Substitutions in a nanobody modelled against a mycobacterial Sushi domain-containing protein

The starting design is a 114-residue nanobody (VHH), numbered sequentially, that meets a Sushi domain-containing protein from Mycobacteroides through all three CDRs and part of its framework. Structures and effects on binding are all computed predictions, not measurements.

Target sequence: MCFGTGSPPALADTYGVRHFTTPSGNIFCIIVNEWPKPSVRCDLNEATFTPPPRPSTDCHGVWGRSVTMTIGESPAFHCISDWAGGENLFVLKYGDDTKVGPFQCSSGVDGITCVDTTTGRGFRLARQSYEFLR

Starting design: DVQLQESGGGLVQAGGSLRLSCAASGSTSTLIARGWWRQAPGKEREFVARIKNDGSTKLADSVKGRFTISIDSAENTLALQMNRLKPEDTAVYYCFAMSVFDYWGQGTQVTVSS

Modelled complex:
């Protein structure tokens, strides 16, 4: 096993991070394939759906616009300190997908869909609605 | 996990400067953004500034031209240079860092006197 064979650039061998947006610029996602807890997050800049109630625990940031999922677990809304957005991010075009470790995210006109390929669980996130997939 | 510790707060006269630091430890290589929020007495926490791993920055309108945000990647240290301070900049300043999850420091007090 040649550890470090893909070292330059070492991103895929040491840390797997994918940061992207969708064509409308409304959805921003981060996939981190870092053991022991590979995870995915998608944030909405704007949303019209009603999120779940804000949790009673401390949430010092913004609620209702971000969903996270850790490998082997169910998706959930996440309290955020900043949007996952940015300038000049890679755009995942409608009809395309991206896969980093166990997570595959697919871009469509109905939003972004991210799935943990080891369980089939996932989420779809769009301006008008969200859905948690079994 | 990521642990954050702020430093550099204190008392300064209006027109003066302060430099805040936030040391990060733990799994910092996957972070995509770091920054600052602040909370003035009797107010909700508000965004101040952030810097992303691609070098892009955002500052709140109230601090543009006066504050500068930067990262020293070798020391895992985030800095906020605050110039031309005003009494309304008085607040507890909280460092944050994010990737999939968000992390917060405990806060450092900045007091700007007239």
């Amino acid at each position: 096993m040649c550890f470090g064979t893909g070292s330059p650039p070492a991103l895929a061998d040491t840390y797997g991070v994918r940061h992207f947006t969708t064509p409308s610029g409304n959805i921003f996602c981060i996939i981190v394939n870092e053991w022991p807890k590979p995870s995915v997050r998608c944030d909405l800049n704007e949303a019209t759906f009603t999120p779940p109630p804000r949790p009673s625990t401390d949430c010092h940031g913004v609620w209702g616009r971000s969903v996270t999922m850790t490998i082997g677990e169910s998706p959930a809304f996440h309290c955020i300190s900043d949007w996952a957005g940015g300038e000049n991010l890679f755009v995942l075009k409608y009809g395309d997908d991206t896969k980093v470790g166990p997570f595959q995210c697919s871009s469509g006109v109905d939003g972004i869909t991210c799935v943990d390929t080891t369980t089939g669980r996932g989420f779809r996130l769009a301006r008008q609605s969200y859905e948690f997939l079994r | 996990d990521v642990q954050l510790q702020e430093s550099g707060g204190g008392l300064v006269q209006a027109g003066g400067s302060l430099r805040l630091s936030c040391a990060a430890s733990g799994s910092t290589s996957t972070l995509i953004a770091r920054g600052w929020w602040r909370q003035a007495p009797g107010k909700e926490r508000e965004f101040v500034a952030r810097i992303k791993n691609d070098g892009s920055t955002k500052l709140a309108d109230s601090v543009k031209g006066r504050f500068t945000i930067s990262i020293d990647s070798a020391e895992n240290t985030l800095a906020l240079q605050m110039n031309r301070l005003k009494p309304e900049d008085t607040a507890v300043y909280y460092c944050f860092a994010m990737s999939v999850f968000d992390y917060w420091g405990q806060g450092t007090q900045v007091t700007v006197s007239s």

In CDR3, Val100 rests on the target's strands around Ile30, Val32 and Ser39, while Asp102 forms a salt bridge with target Arg41. CDR2 meets a target loop, with Arg50 pairing with its Asp82 and Lys52 hydrogen-bonding to its backbone. CDR1 lies against target Val17, His19 and Ile30, and framework Trp37 and Trp104 contact target Ser81. Each trial is compared with the reference, the best design so far, which is initially this one.

Trial 1. Ile32 to Val in CDR1 is predicted to be tolerated, and the reference stands. The shorter side chain keeps target Ile30 but no longer reaches His19, suggesting that this contact contributes little here.

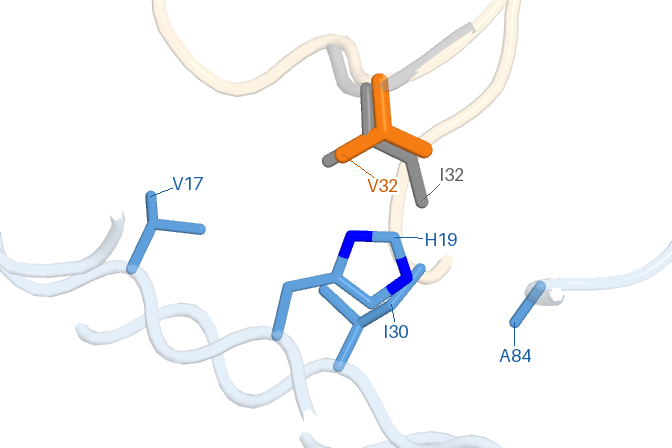
Binder Ile32 to Val near target His19 and Ile30, with the old side chain gray, the new one orange and target residues blue, as in every close-up. The close-ups each come from a single predicted structure, whose polar contacts are dashed; only those that persist from model to model count as bonds in the text.

Trial 2. Thr30 to Ser in CDR1 ranks level with the reference and is not kept. Without its methyl group, the residue loses target Val17 and Glu34 but still touches target Val32. This packing appears dispensable.

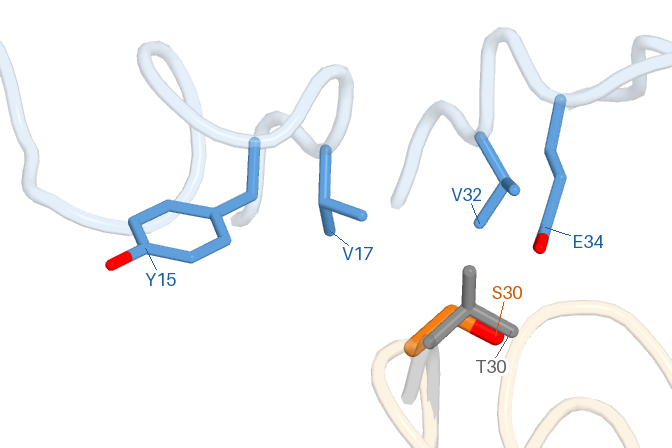
Binder Thr30 to Ser beside target Val17, Val32 and Glu34.

Trial 3. Ser99 to Pro in CDR3 is expected to reduce affinity sharply, and is dropped. Ser99 hydrogen-bonds through its backbone to target Arg41, whereas the variant cannot be placed reliably. Proline lacks an amide hydrogen and restricts the backbone, either of which could disturb this loop.

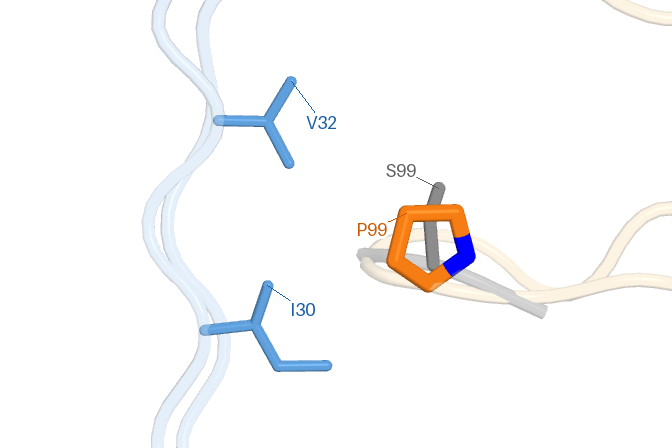
Binder Ser99 to Pro near target Ile30 and Val32.

Trial 4. Ser29 to Leu in CDR1 with Ser99 to Arg leaves predicted affinity about the same, and neither is kept. Ser29 only grazes target Glu34, and leucine finds no lasting partner. Arg99 preserves the backbone bond to target Arg41 and adds packing on target Val32. Backbone geometry therefore seems more important than side-chain size at position 99.

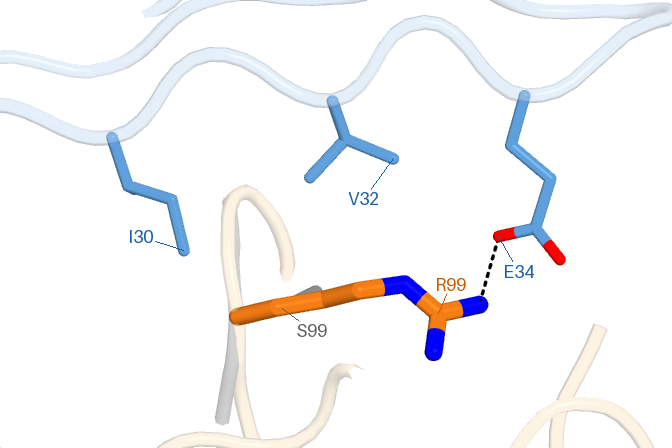
Binder Ser99 to Arg near target Ile30, Val32 and Glu34.

Trial 5. Thr30 to Lys with Ile32 to Val is predicted to be neutral, so the reference is unchanged. Lys30 lies against target Val17 and Glu34 but leaves target Val32, and the new valine again misses target His19. Binder Asp54 also approaches the like-charged target Glu87, with no evident net cost.

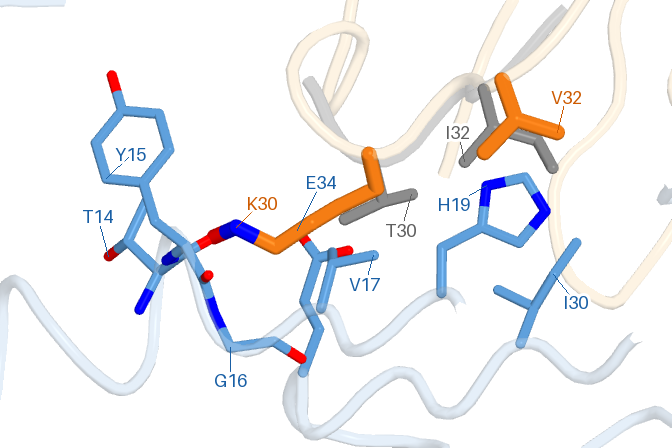
Binder Thr30 to Lys and Ile32 to Val near target Val17, His19, Ile30 and Glu34.

Trial 6. Ile32 to Pro with Ala97 to Pro in CDR3 ranks far lower and is discarded. Ile32 had contacted target His19 and Ile30, while Ala97 had no consistent contact. The variant has no dependable binding mode, perhaps because one or both prolines distort their loops.

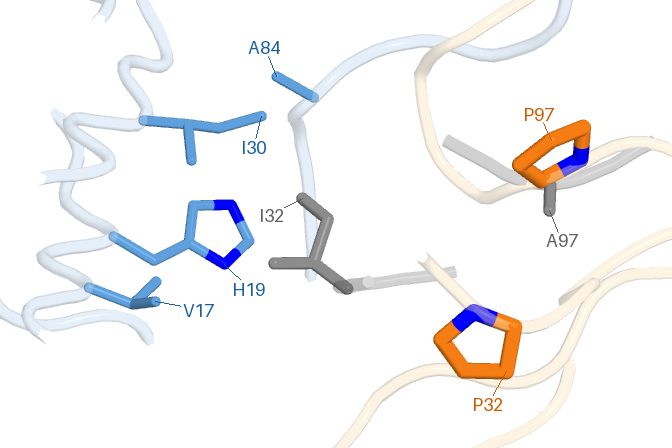
Binder Ile32 to Pro and Ala97 to Pro, overlaid on the reference pose near target His19, Ile30 and Ala84.

Trial 7. Lys52 to Arg in CDR2 is expected to enhance affinity, and the variant becomes the reference. Lysine hydrogen-bonds to the backbone of target Trp83 and Gly85. Arginine keeps only the Gly85 bond but extends the packing from Gly85 to Gly86. Its flat guanidinium group plausibly suits the backbone that these glycines leave exposed.

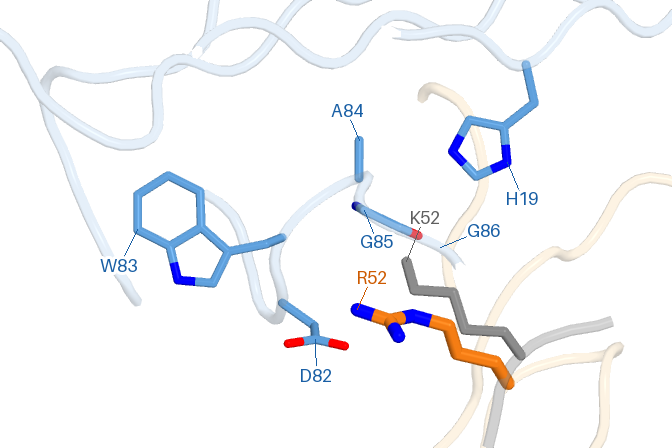
Binder Lys52 to Arg beside target Trp83, Gly85 and Gly86.

Trial 8. Arg50 to Ile with Asp54 to Ser, both in CDR2, is predicted to be damaging and is not adopted. Ile50 still touches target Asp82 but cannot form the salt bridge. Ser54 gains a hydrogen bond to target Glu87, and binder Ile32 gains packing on target His19. However, binder Trp37 loses target Gly61 and its bond to the Ser81 backbone, and Arg52 stops packing on target Gly85. The missing charge pair is a likely cause, though neither substitution is tested alone.

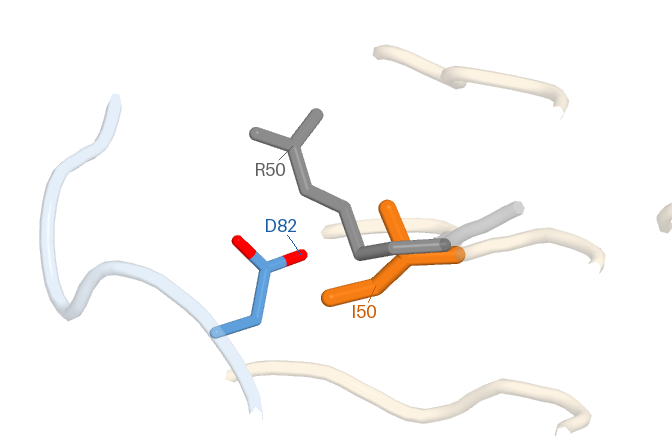
Binder Arg50 to Ile beside target Asp82.

Trial 9. Ser27 to Thr in CDR1 has no appreciable predicted effect and is not retained. Both residues merely brush target Glu34, so the added methyl group probably has little to act on.

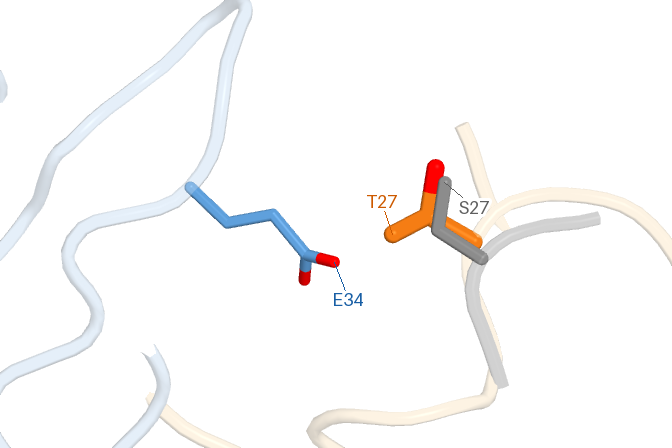
Binder Ser27 to Thr near target Glu34.

Trial 10. Ala33 to Gly in CDR1 with Met98 to Ile in CDR3 ranks higher, and both are carried forward. Gly33 gives up a marginal contact with target Asp82. Ile98 stays on Asp82 but loses target Ala84, while binder Ile32 gains target His19. These contacts do not clearly explain the improvement, although a compact, less flexible residue at 98 may let the loops settle better.

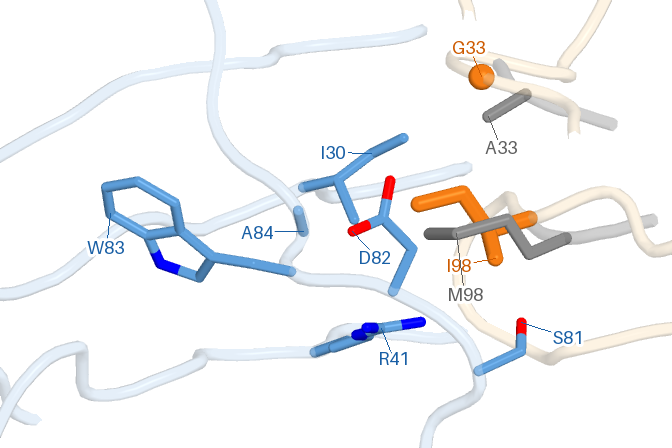
Binder Met98 to Ile and Ala33 to Gly near target Ser81, Asp82 and Ala84.

Trial 11. Val100 to Tyr in CDR3 is expected to reduce affinity, so valine stays. Valine nestles among target Ile30, Val32, Ser39, Val40, Arg41 and Thr68, and its backbone bonds to Arg41. Tyrosine retains only the Val32 and Ser39 contacts, and neighbouring binder Phe101 loses target Ser39. The ring appears too large for this site.

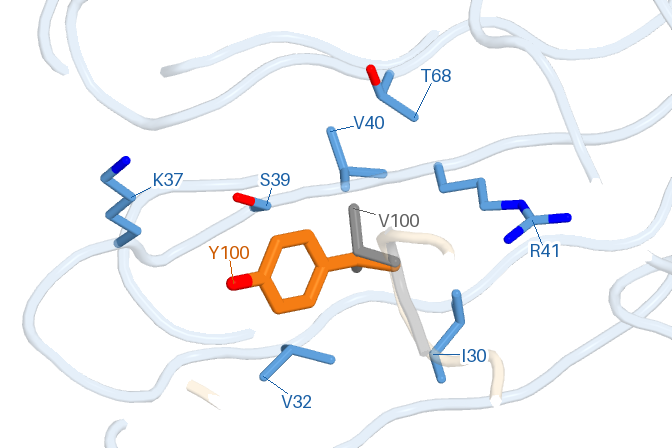
Binder Val100 to Tyr among target Ile30, Val32, Ser39, Arg41 and Thr68.

Trial 12. Ile32 to Leu with Phe101 to His in CDR3 is predicted to be advantageous, giving a new reference. Leucine contacts target His19, Ile30 and Ala84, as isoleucine does. Where Phe101 rests on target Ser39 and His78, histidine only skims these residues, Arg41 and Thr70. Binder Val100 also loses target Thr68 and its backbone bond to Arg41. The contacts do not account for the gain, and neither substitution can be credited separately.

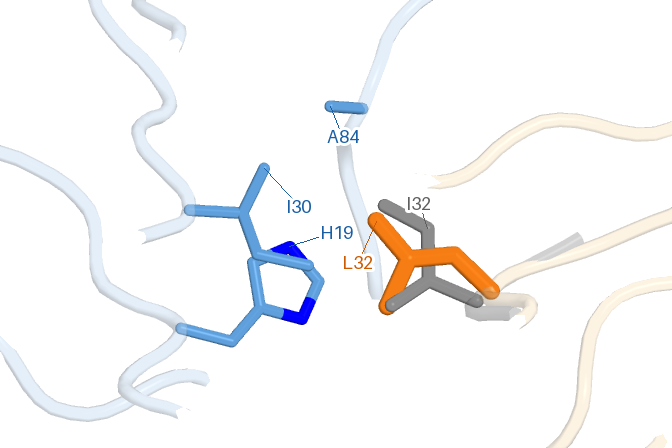
Binder Ile32 to Leu beside target His19, Ile30 and Ala84.

Trial 13. Leu32 to Met with Arg52 to Lys ranks much lower and is set aside. Methionine keeps leucine's partners and adds target Phe28. Lysine regains the bond to target Trp83 but loses Gly86, and binder Arg50 stops packing on target Asp82. Given trial 7, the lysine is a likely contributor.

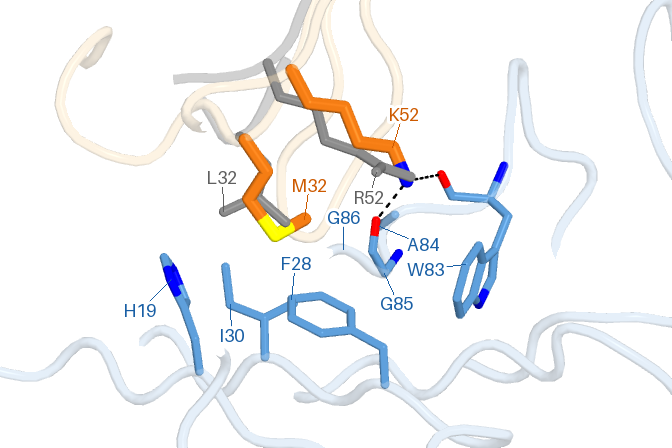
Binder Leu32 to Met and Arg52 to Lys near target His19, Phe28, Ile30, Trp83 and Gly85.

Trial 14. Arg52 to Gln alone is predicted to be severely damaging, and arginine stays. Glutamine preserves the hydrogen bond to the target Gly85 backbone but packs on neither Gly85 nor Gly86. The bond alone seems insufficient without arginine's reach, flat face or charge.

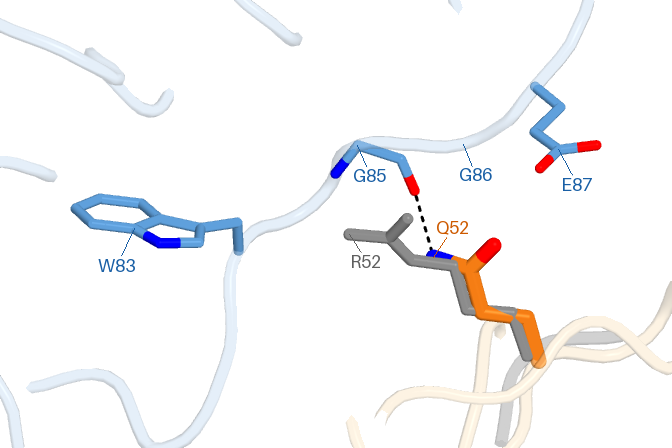
Binder Arg52 to Gln near target Trp83, Gly85, Gly86 and Glu87.

Trial 15. Arg50 to Tyr with Arg52 to Gln ranks far below the reference and is rejected. The pair removes the arginines that engage target Asp82 and Gly85, and no credible pose emerges. Since Gln52 alone carries a large predicted penalty, tyrosine's share is unknown.

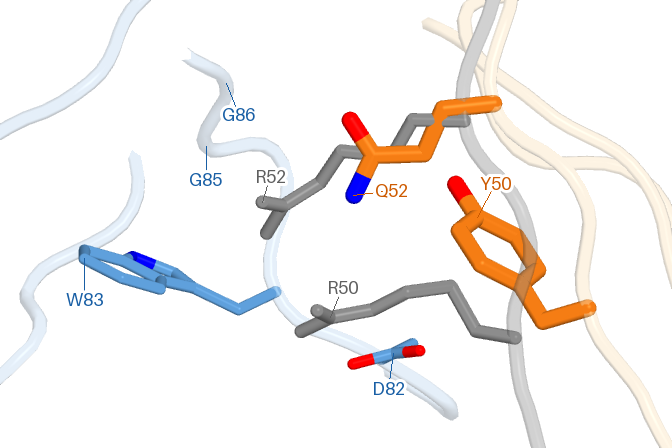
Binder Arg50 to Tyr and Arg52 to Gln near target Asp82, Gly85 and Gly86.

Trial 16. Leu32 to Ile with Arg52 to Lys is expected to reduce affinity greatly, and the reference holds. Isoleucine matches leucine's contacts. Lysine forms a salt bridge with target Asp82 and bonds to the Trp83 and Gly85 backbone, but no longer lies across the glycines. Extra polar contacts apparently do not replace that packing, although isoleucine may also contribute.

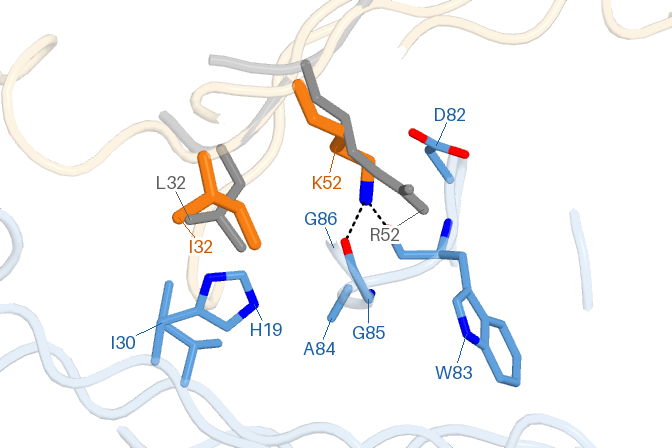
Binder Arg52 to Lys and Leu32 to Ile near target His19, Ile30, Asp82, Trp83 and Gly85.

The best design is that of trial 12, which carries Leu32, Gly33, Arg52, Ile98 and His101. It ranks far above the start, and its interface is predicted with confidence.

Final design: DVQLQESGGGLVQAGGSLRLSCAASGSTSTLLGRGWWRQAPGKEREFVARIRNDGSTKLADSVKGRFTISIDSAENTLALQMNRLKPEDTAVYYCFAISVHDYWGQGTQVTVSS

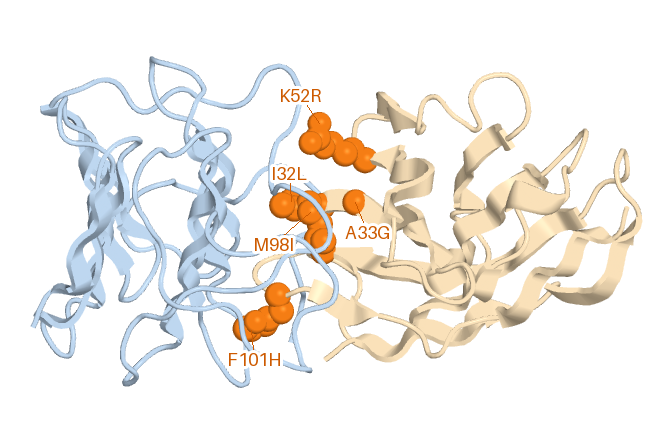
The final complex, with the target pale blue, the binder pale orange and side chains that differ from the start as orange spheres.

Against this target, the predictions most clearly favor arginine at binder position 52, lying across target Gly85 and Gly86, and a small hydrophobic residue such as valine at 100, beside target Ile30 and Val32. They also support, through combined substitutions, a positive charge at 50 for target Asp82 and an aliphatic residue at 32 for target His19, Ile30 and Ala84. Gly33 with Ile98, and Leu32 with His101, are favored as pairs.

Binder Asp102 engages target Arg41, His78 and Ser81, and Trp37, Phe96 and Trp104 surround that serine, but these positions are untested. Binder positions 27, 29 and 30 accept the substitutions tried, and 99 accepts arginine with its backbone bond intact. The predictions argue against proline at 99, prolines at 32 and 97 together, a bulky ring at 100, and lysine or glutamine in place of Arg52.